The target was a DUF465 domain-containing protein from Ruegeria.

Target sequence: MPTTARVKTFSLKTRLAELNIKNREVKKLIADELKRPLPCNISLQQLKRRRLKLKDQMSHYDGLLRTLSAMNPNQPPHPQR

Starting nanobody (VHH), numbered sequentially along the chain: EVQLVESGGGVVQPGGSLRLSCAASGFTSGIILMYWYRQAAGIERELIASITRYGSTSYVKSVKGRFTISRDNSENTMYLQMNSLRAEDTGLYYCATETIIPGAPDIVEHWGQGTLVTVSS

The two are predicted to dock like this:
Amino acid sequence: MPTTARVKTFSLKTRLAELNIKNREVKKLIADELKRPLPCNISLQQLKRRRLKLKDQMSHYDGLLRTLSAMNPNQPPHPQR
Amino acid sequence: EVQLVESGGGVVQPGGSLRLSCAASGFTSGIILMYWYRQAAGIERELIASITRYGSTSYVKSVKGRFTISRDNSENTMYLQMNSLRAEDTGLYYCATETIIPGAPDIVEHWGQGTLVTVSS
């Protein structure tokens, strides 16, 4: 059960590493399915949907990491321009 | 009913080795991905290794070269060989699977209950 009220920078990097591994493995599975004589469209649809979700999660955690980095006491206020 | 049962955890000295097993049962569709995660006290669960149905593996940097994931094609059993164990490897180790089920909109995930590994300093 993840608690997401406050997440440390290390925890966010760990999550991104996890998502990168999963994205790579799903990409390999899609490639293997396309090489089959009769690729299963249901399997491909499910794998492609999984990969889109992984990419969305990666973008989300990357954004959180940038936000936390901007809150570093030695950094200037977040530039809006 | 789908079940994942981890085993092989225990207490070892630094530098020691353990082999974890994950027995999967009750699956009606093929498992496409299997993972090992670990969770140390006070921190979130960390994926550490993965293996595809075709045997392709991936590892996080902290375990690469020390841990080896493998699977038995005929038994739906996954293993994690852990060598050169360190105190920071202490934690609860979980296996997890991803499965394609016809008719389901998304890939289905299953989780085990975990097996405890303690590396005493």

All structures and changes in binding described here were computed, not measured.

## Variant 1: I101P and V108I

With I101P and V108I in the binder's CDR3, predicted binding stayed about level. I101 had only grazed target Q46, whereas P101 made a backbone hydrogen bond to it. Position 108 had no lasting contact with either side chain. Elsewhere, CDR2 picked up target K28, but CDR3 lost packing against target S43 and Q46 and a salt bridge to target R49. The gains and losses may have cancelled, and the starting design remained the baseline.

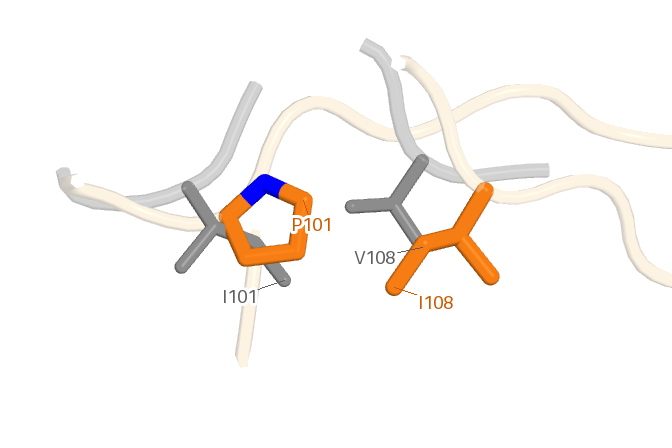
I101P and V108I, with old side chains gray and new ones orange; target residues, blue in close-ups, were too distant to draw here. These views use one predicted model apiece and draw its polar contacts as dashes; the text follows the consensus of the predictions, so the two can differ.

## Variant 2: E109D

Relative to the baseline, E109D was predicted to bind about as well. Shortening this CDR3 acid by one methylene removed its salt bridge to target R50 and left it without a steady partner. That bridge apparently contributed little, perhaps because binder E98 also paired with R50. The mutation was not kept.

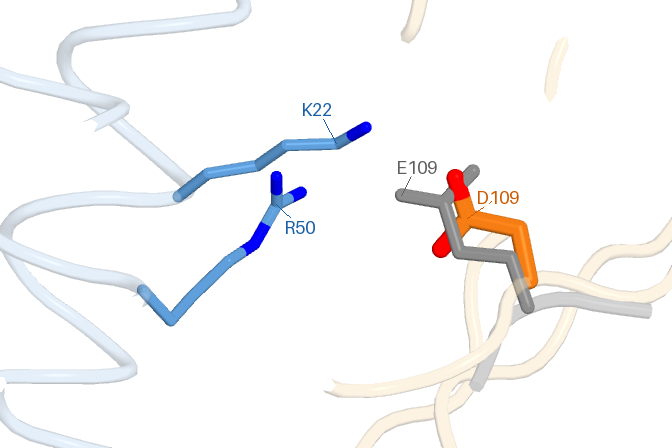
E109D beside target K22 and R50.

## Variant 3: I100L and I101N

The CDR3 variant I100L with I101N was predicted to be affinity-preserving. L100 retained isoleucine's packing against target S43 and extended it to Q46, while N101 turned a glancing contact with Q46 into a backbone hydrogen bond. Binder I107, however, came away from target Q46 and L47. The loop seemed to have merely redistributed its contacts, and the baseline stood.

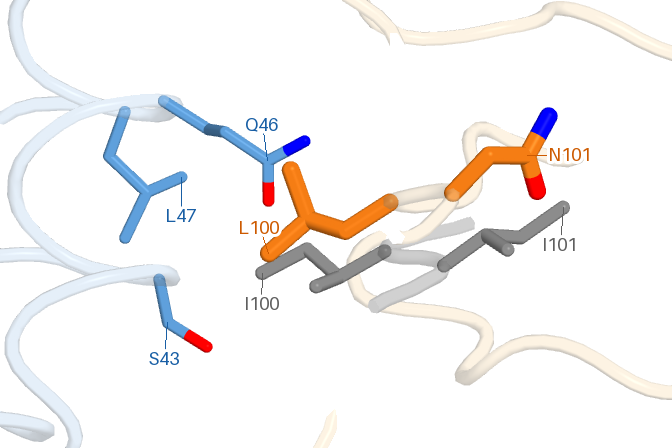
I100L and I101N with target S43, Q46 and L47.

## Variant 4: A104V and I107S

After A104V and I107S in CDR3, modelled binding improved. V104 kept alanine's backbone hydrogen bond to target Q46. I107 had lain against target Q46, L47 and R50, whereas S107 only brushed R50. Binder I100 left target S43 and now rested against target Q46 and L47.

Lost packing does not readily explain a gain. A smaller residue at 107 may have let the loop settle differently, but neither mutation was tested alone. Both entered the baseline.

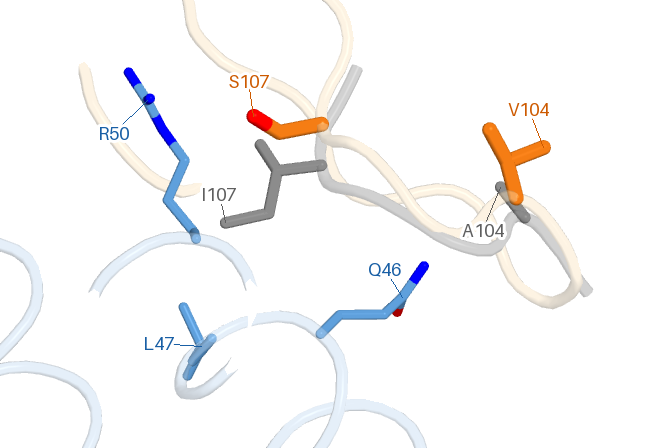
I107S and A104V with target Q46, L47 and R50.

## Variant 5: I100S and P105D

With I100S and P105D in CDR3, predicted binding dropped. S100 gave up isoleucine's packing against target Q46 and L47 and scarcely reached Q46. D105 lay against target R49, as proline had, and binder E109 came close to the like-charged target E18. Lost hydrophobic contact, a looser loop and charge repulsion could each have contributed. Neither mutation was kept.

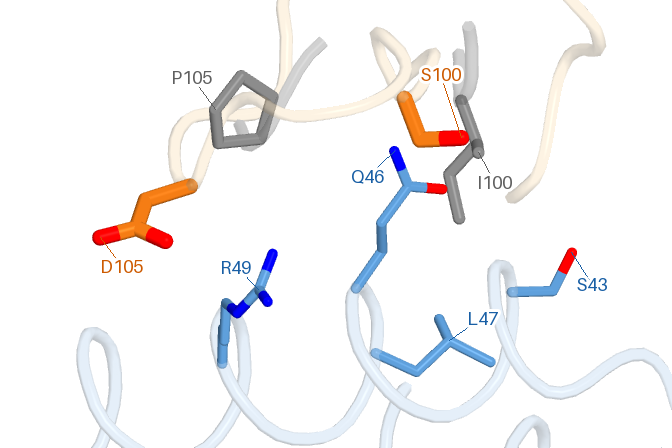
P105D and I100S with target S43, Q46, L47 and R49.

## Variant 6: I100P and I101P

Relative to the baseline, I100P with I101P was expected to bind worse. Neither proline held a steady contact, so position 100 lost its packing against target Q46 and L47, and 101 its backbone hydrogen bond to Q46. Binder S58 gained a backbone hydrogen bond to target E25, but binder I32 left target L29, and binder E109 again approached target E18.

I101P had been tolerated in variant 1, which suggested trouble with proline at 100 or with consecutive prolines, although the loop had changed since then. The baseline stood.

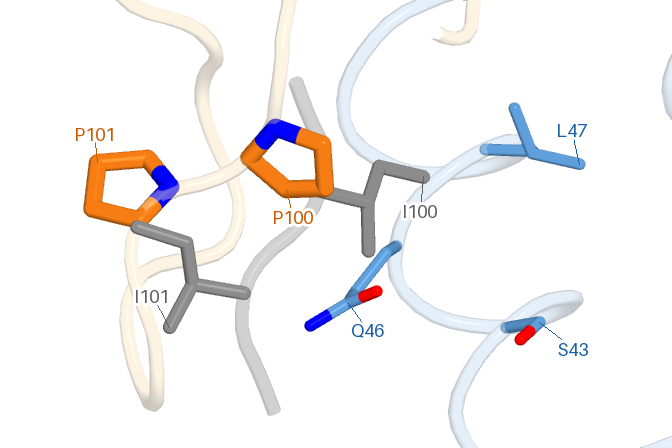
I100P and I101P with target S43, Q46 and L47.

## Variant 7: Y54R and I100L

The variant combining Y54R in CDR2 with I100L in CDR3 was predicted to be affinity-enhancing. Y54 had rested against target L29 and D32. R54 packed against D32, placing a positive side chain beside an acid, while L100 preserved the packing against target Q46 and L47. Binder S56 also gained a hydrogen bond to target K28, and binder S58 a backbone hydrogen bond to target E25.

Charge complementarity was a plausible reason, though the contribution of leucine could not be separated. Both mutations were carried forward.

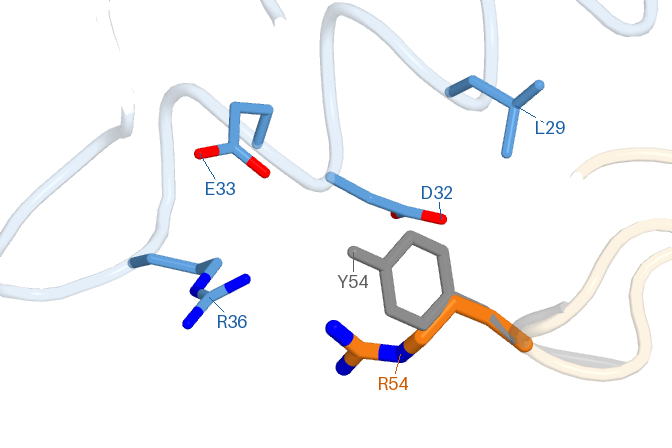
Y54R with target L29, D32, E33 and R36.

## Variant 8: P102Y and E109Y

After P102Y and E109Y in CDR3, computed binding deteriorated. P102 had skimmed target Q46, and Y102 found packing against target I42. E109, which in this baseline formed a salt bridge to target K22, gave way to a tyrosine that only hydrogen-bonded to it. Binder L100 gained contact with target R50, but binder P105 left target R49 and binder S58 lost its backbone bond to target E25. The new packing may not have repaid the lost charge pair or proline's rigidity. The pair was discarded.

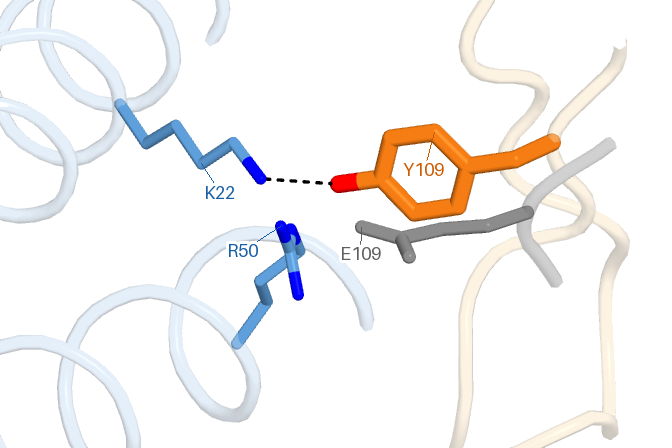
E109Y with target K22 and R50.

## Variant 9: P105W

With P105W alone, predicted binding fell. This CDR3 proline had sat against target R49, whereas the much larger tryptophan only grazed target K53. New packing between binder D106 and K53 evidently did not compensate. Proline probably suited the site through its compact shape or its restraint of the backbone, and it stayed.

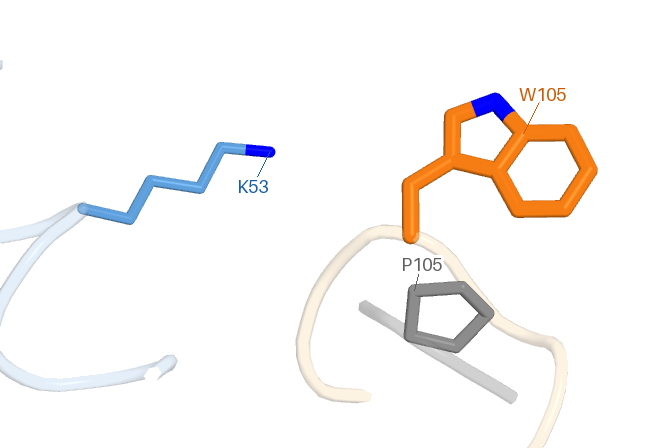
P105W near target K53, with the old binder laid onto the new pose.

## Variant 10: Y59W and D106L

Relative to the baseline, Y59W in CDR2 with D106L in CDR3 was predicted to bind worse. Either aromatic residue at 59 made only marginal contact with target I21. L106 packed against target R50 but gave up aspartate's salt bridge to target K53. Binder G103 gained a backbone hydrogen bond to target Q46, while binder E44 lost its bond to target S11 and CDR2 lost contacts with target E25. Removing an acid from this basic patch was a likely cost, though not isolated. Neither mutation was kept.

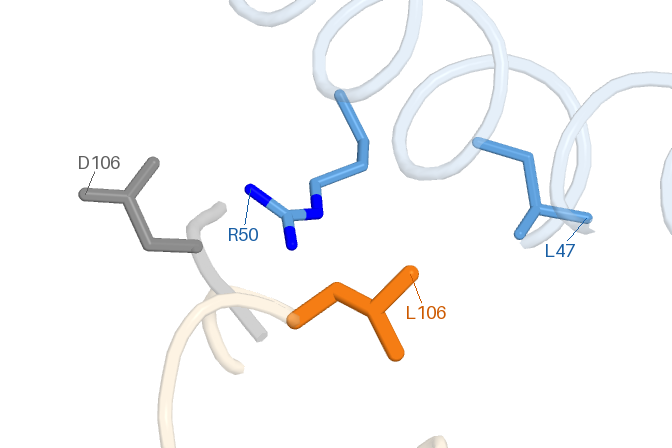
D106L with target L47 and R50, the old binder laid onto the new pose.

## Variant 11: S58N

The CDR2 variant S58N was modelled as affinity-preserving. Serine had hydrogen-bonded to target E25, including through the backbone. Asparagine lost the backbone bond but still bonded to E25, packed against it and also bonded to target R24. This looked like an even exchange of polar contacts, and S58 remained.

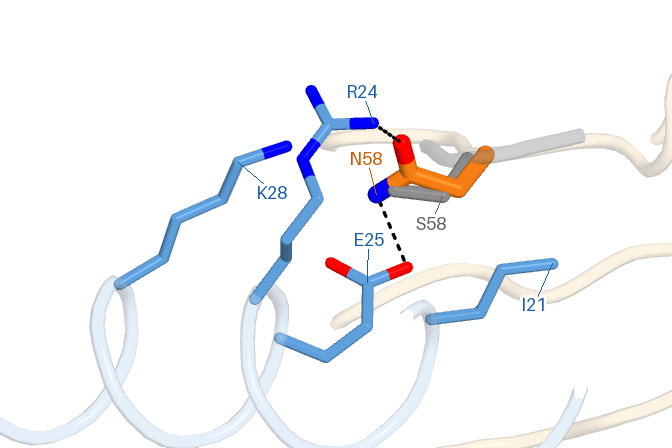
S58N with target I21, R24, E25 and K28.

## Variant 12: R54N and E109R

After R54N in CDR2 and E109R in CDR3, predicted binding deteriorated sharply. The variant could not be placed reliably on the target, so only the old contacts offered clues. R54N removed the positive charge beside target D32, and E109R put a positive charge where an acid had paired with target K22. Either could have spoiled the electrostatic match. The baseline was unchanged.

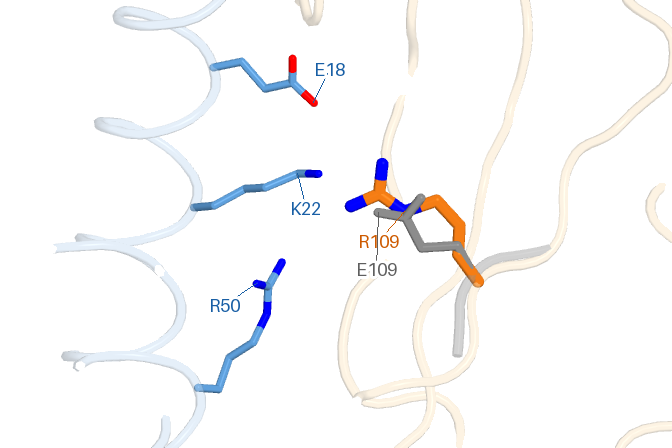
E109R with target E18, K22 and R50, the variant laid onto the earlier design's pose.

## Variant 13: L33Y and G103S

With L33Y in CDR1 and G103S in CDR3, computed binding dropped steeply. No trustworthy model of the complex emerged. L33 had fitted against target E25 and L29, where a tyrosine might have been too bulky. G103 had no steady contact, but the loop may have needed glycine's backbone freedom. Both mutations were set aside.

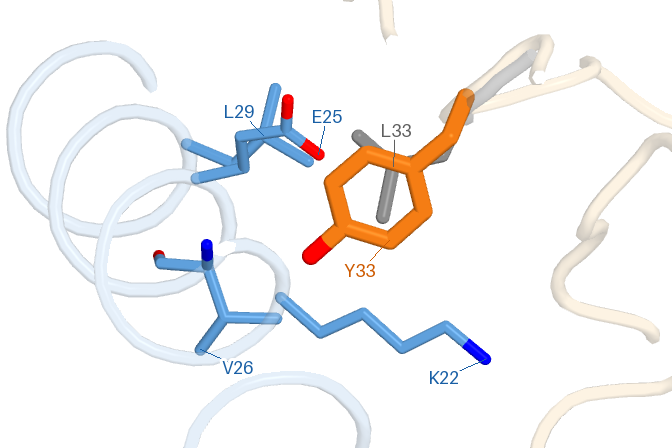
L33Y with target K22, E25, V26 and L29.

## Variant 14: Y35E and G103V

Relative to the baseline, Y35E in CDR1 with G103V in CDR3 was expected to bind far worse. Its position on the target was again uncertain. Y35 had packed against target K22. Glutamate could in principle pair with that lysine, but it lacks a ring to support the lysine's aliphatic stem. Replacing the non-contacting G103 with a branched residue might equally have distorted CDR3. Neither mutation was retained.

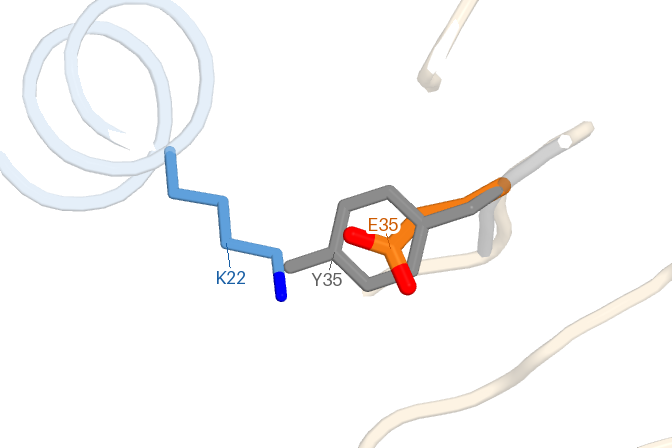
Y35E with target K22, the variant laid onto the earlier design's pose.

## Variant 15: L33Y and D106I

The variant pairing L33Y in CDR1 with D106I in CDR3 was predicted to be strongly affinity-lowering. It gave no dependable binding geometry. The mutations replaced the leucine lying against target E25 and L29 and the acid paired with target K53. A second large loss with L33Y made that tyrosine suspect, especially as the variant containing D106L had suffered less, but L33Y was never tested alone. The baseline stood.

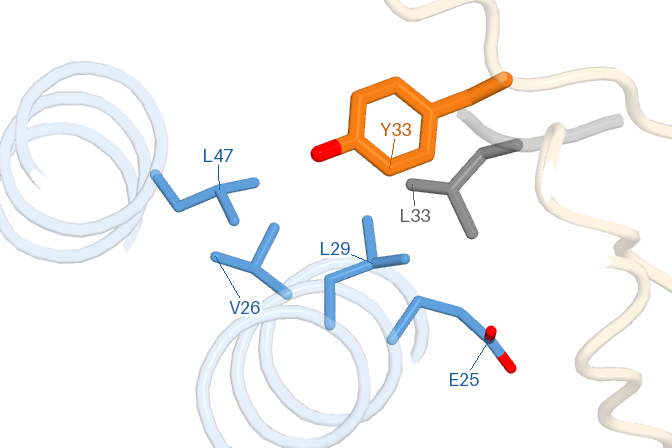
L33Y with target E25, V26, L29 and L47.

## Variant 16: T52N

After T52N in CDR2, predicted binding improved. Threonine had packed against target E25 and L29. Asparagine kept the L29 contact and hydrogen-bonded to E25, as binder S56 now did too. Binder S50 let go of target E25, and binder L33 of target L29.

This gain belonged to a single mutation, probably because an amide donor suited the glutamate better than threonine's packing had. T52N joined the baseline.

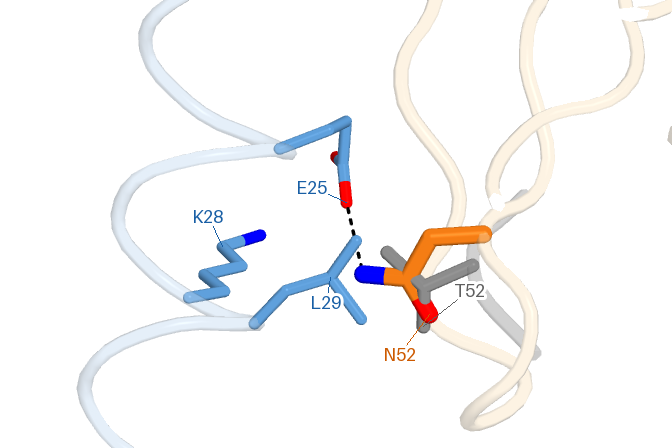
T52N with target E25, K28 and L29.

## Variant 17: S58T

With S58T in CDR2, modelled binding dropped. In this baseline, S58 packed against target I21 and hydrogen-bonded to target R24 and E25. Threonine kept the I21 and E25 contacts but lost the bond to R24. Since the larger asparagine had been tolerated on the previous baseline, branching near the backbone was a likelier cause than size alone. Serine stayed.

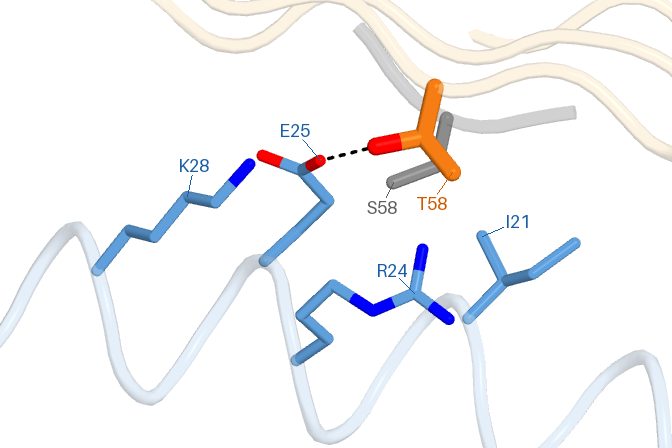
S58T with target I21, R24, E25 and K28.

## The resulting design

The best design was variant 16, carrying T52N, Y54R, I100L, A104V and I107S. It was predicted to bind far better than the starting nanobody, with moderate confidence in the modelled interface.

Final sequence: EVQLVESGGGVVQPGGSLRLSCAASGFTSGIILMYWYRQAAGIERELIASINRRGSTSYVKSVKGRFTISRDNSENTMYLQMNSLRAEDTGLYYCATETLIPGVPDSVEHWGQGTLVTVSS

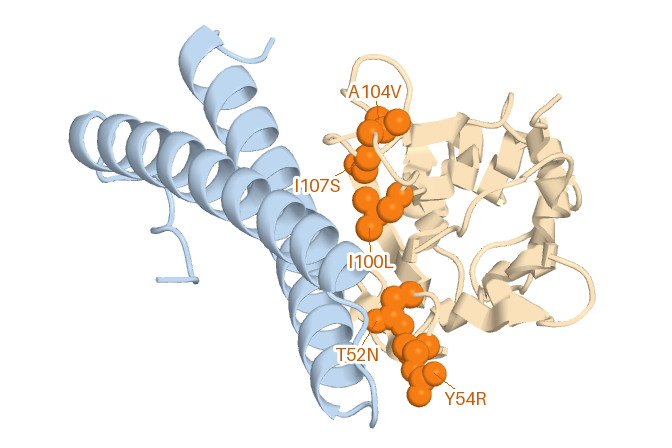
The final complex, with the target pale blue, the binder pale orange and side chains that differ from the start as orange spheres.

## What the predictions favored

On this helical surface, the predictions favored a polar CDR2: an amide at binder 52 for target E25, serines at 56 and 58 for target R24, E25 and K28, and arginine at 54, which in the final model formed a salt bridge to target D32. Nearby, binder L33 and Y35 supplied aliphatic and aromatic packing against target E25 and K22. Framework residues Y37, E44, E46 and L47 met the target between S11 and K22, but were never varied.

In CDR3, the favored design placed an aliphatic residue at 100 against target Q46 and L47, with a backbone hydrogen bond from binder 101 to Q46. Its acids E98, D106 and E109 paired with target R50, K53 and K22, respectively. The loop retained G103 and P105, and benefited from V104 and S107 as a pair.

The clearest binder mutations to avoid were P105W and S58T, each of which lowered predicted binding alone. Paired mutations argued, less directly, against tyrosine at 33, glutamate at 35, serine or proline at 100, replacing G103, and removing or reversing the charges at 54, 106 and 109.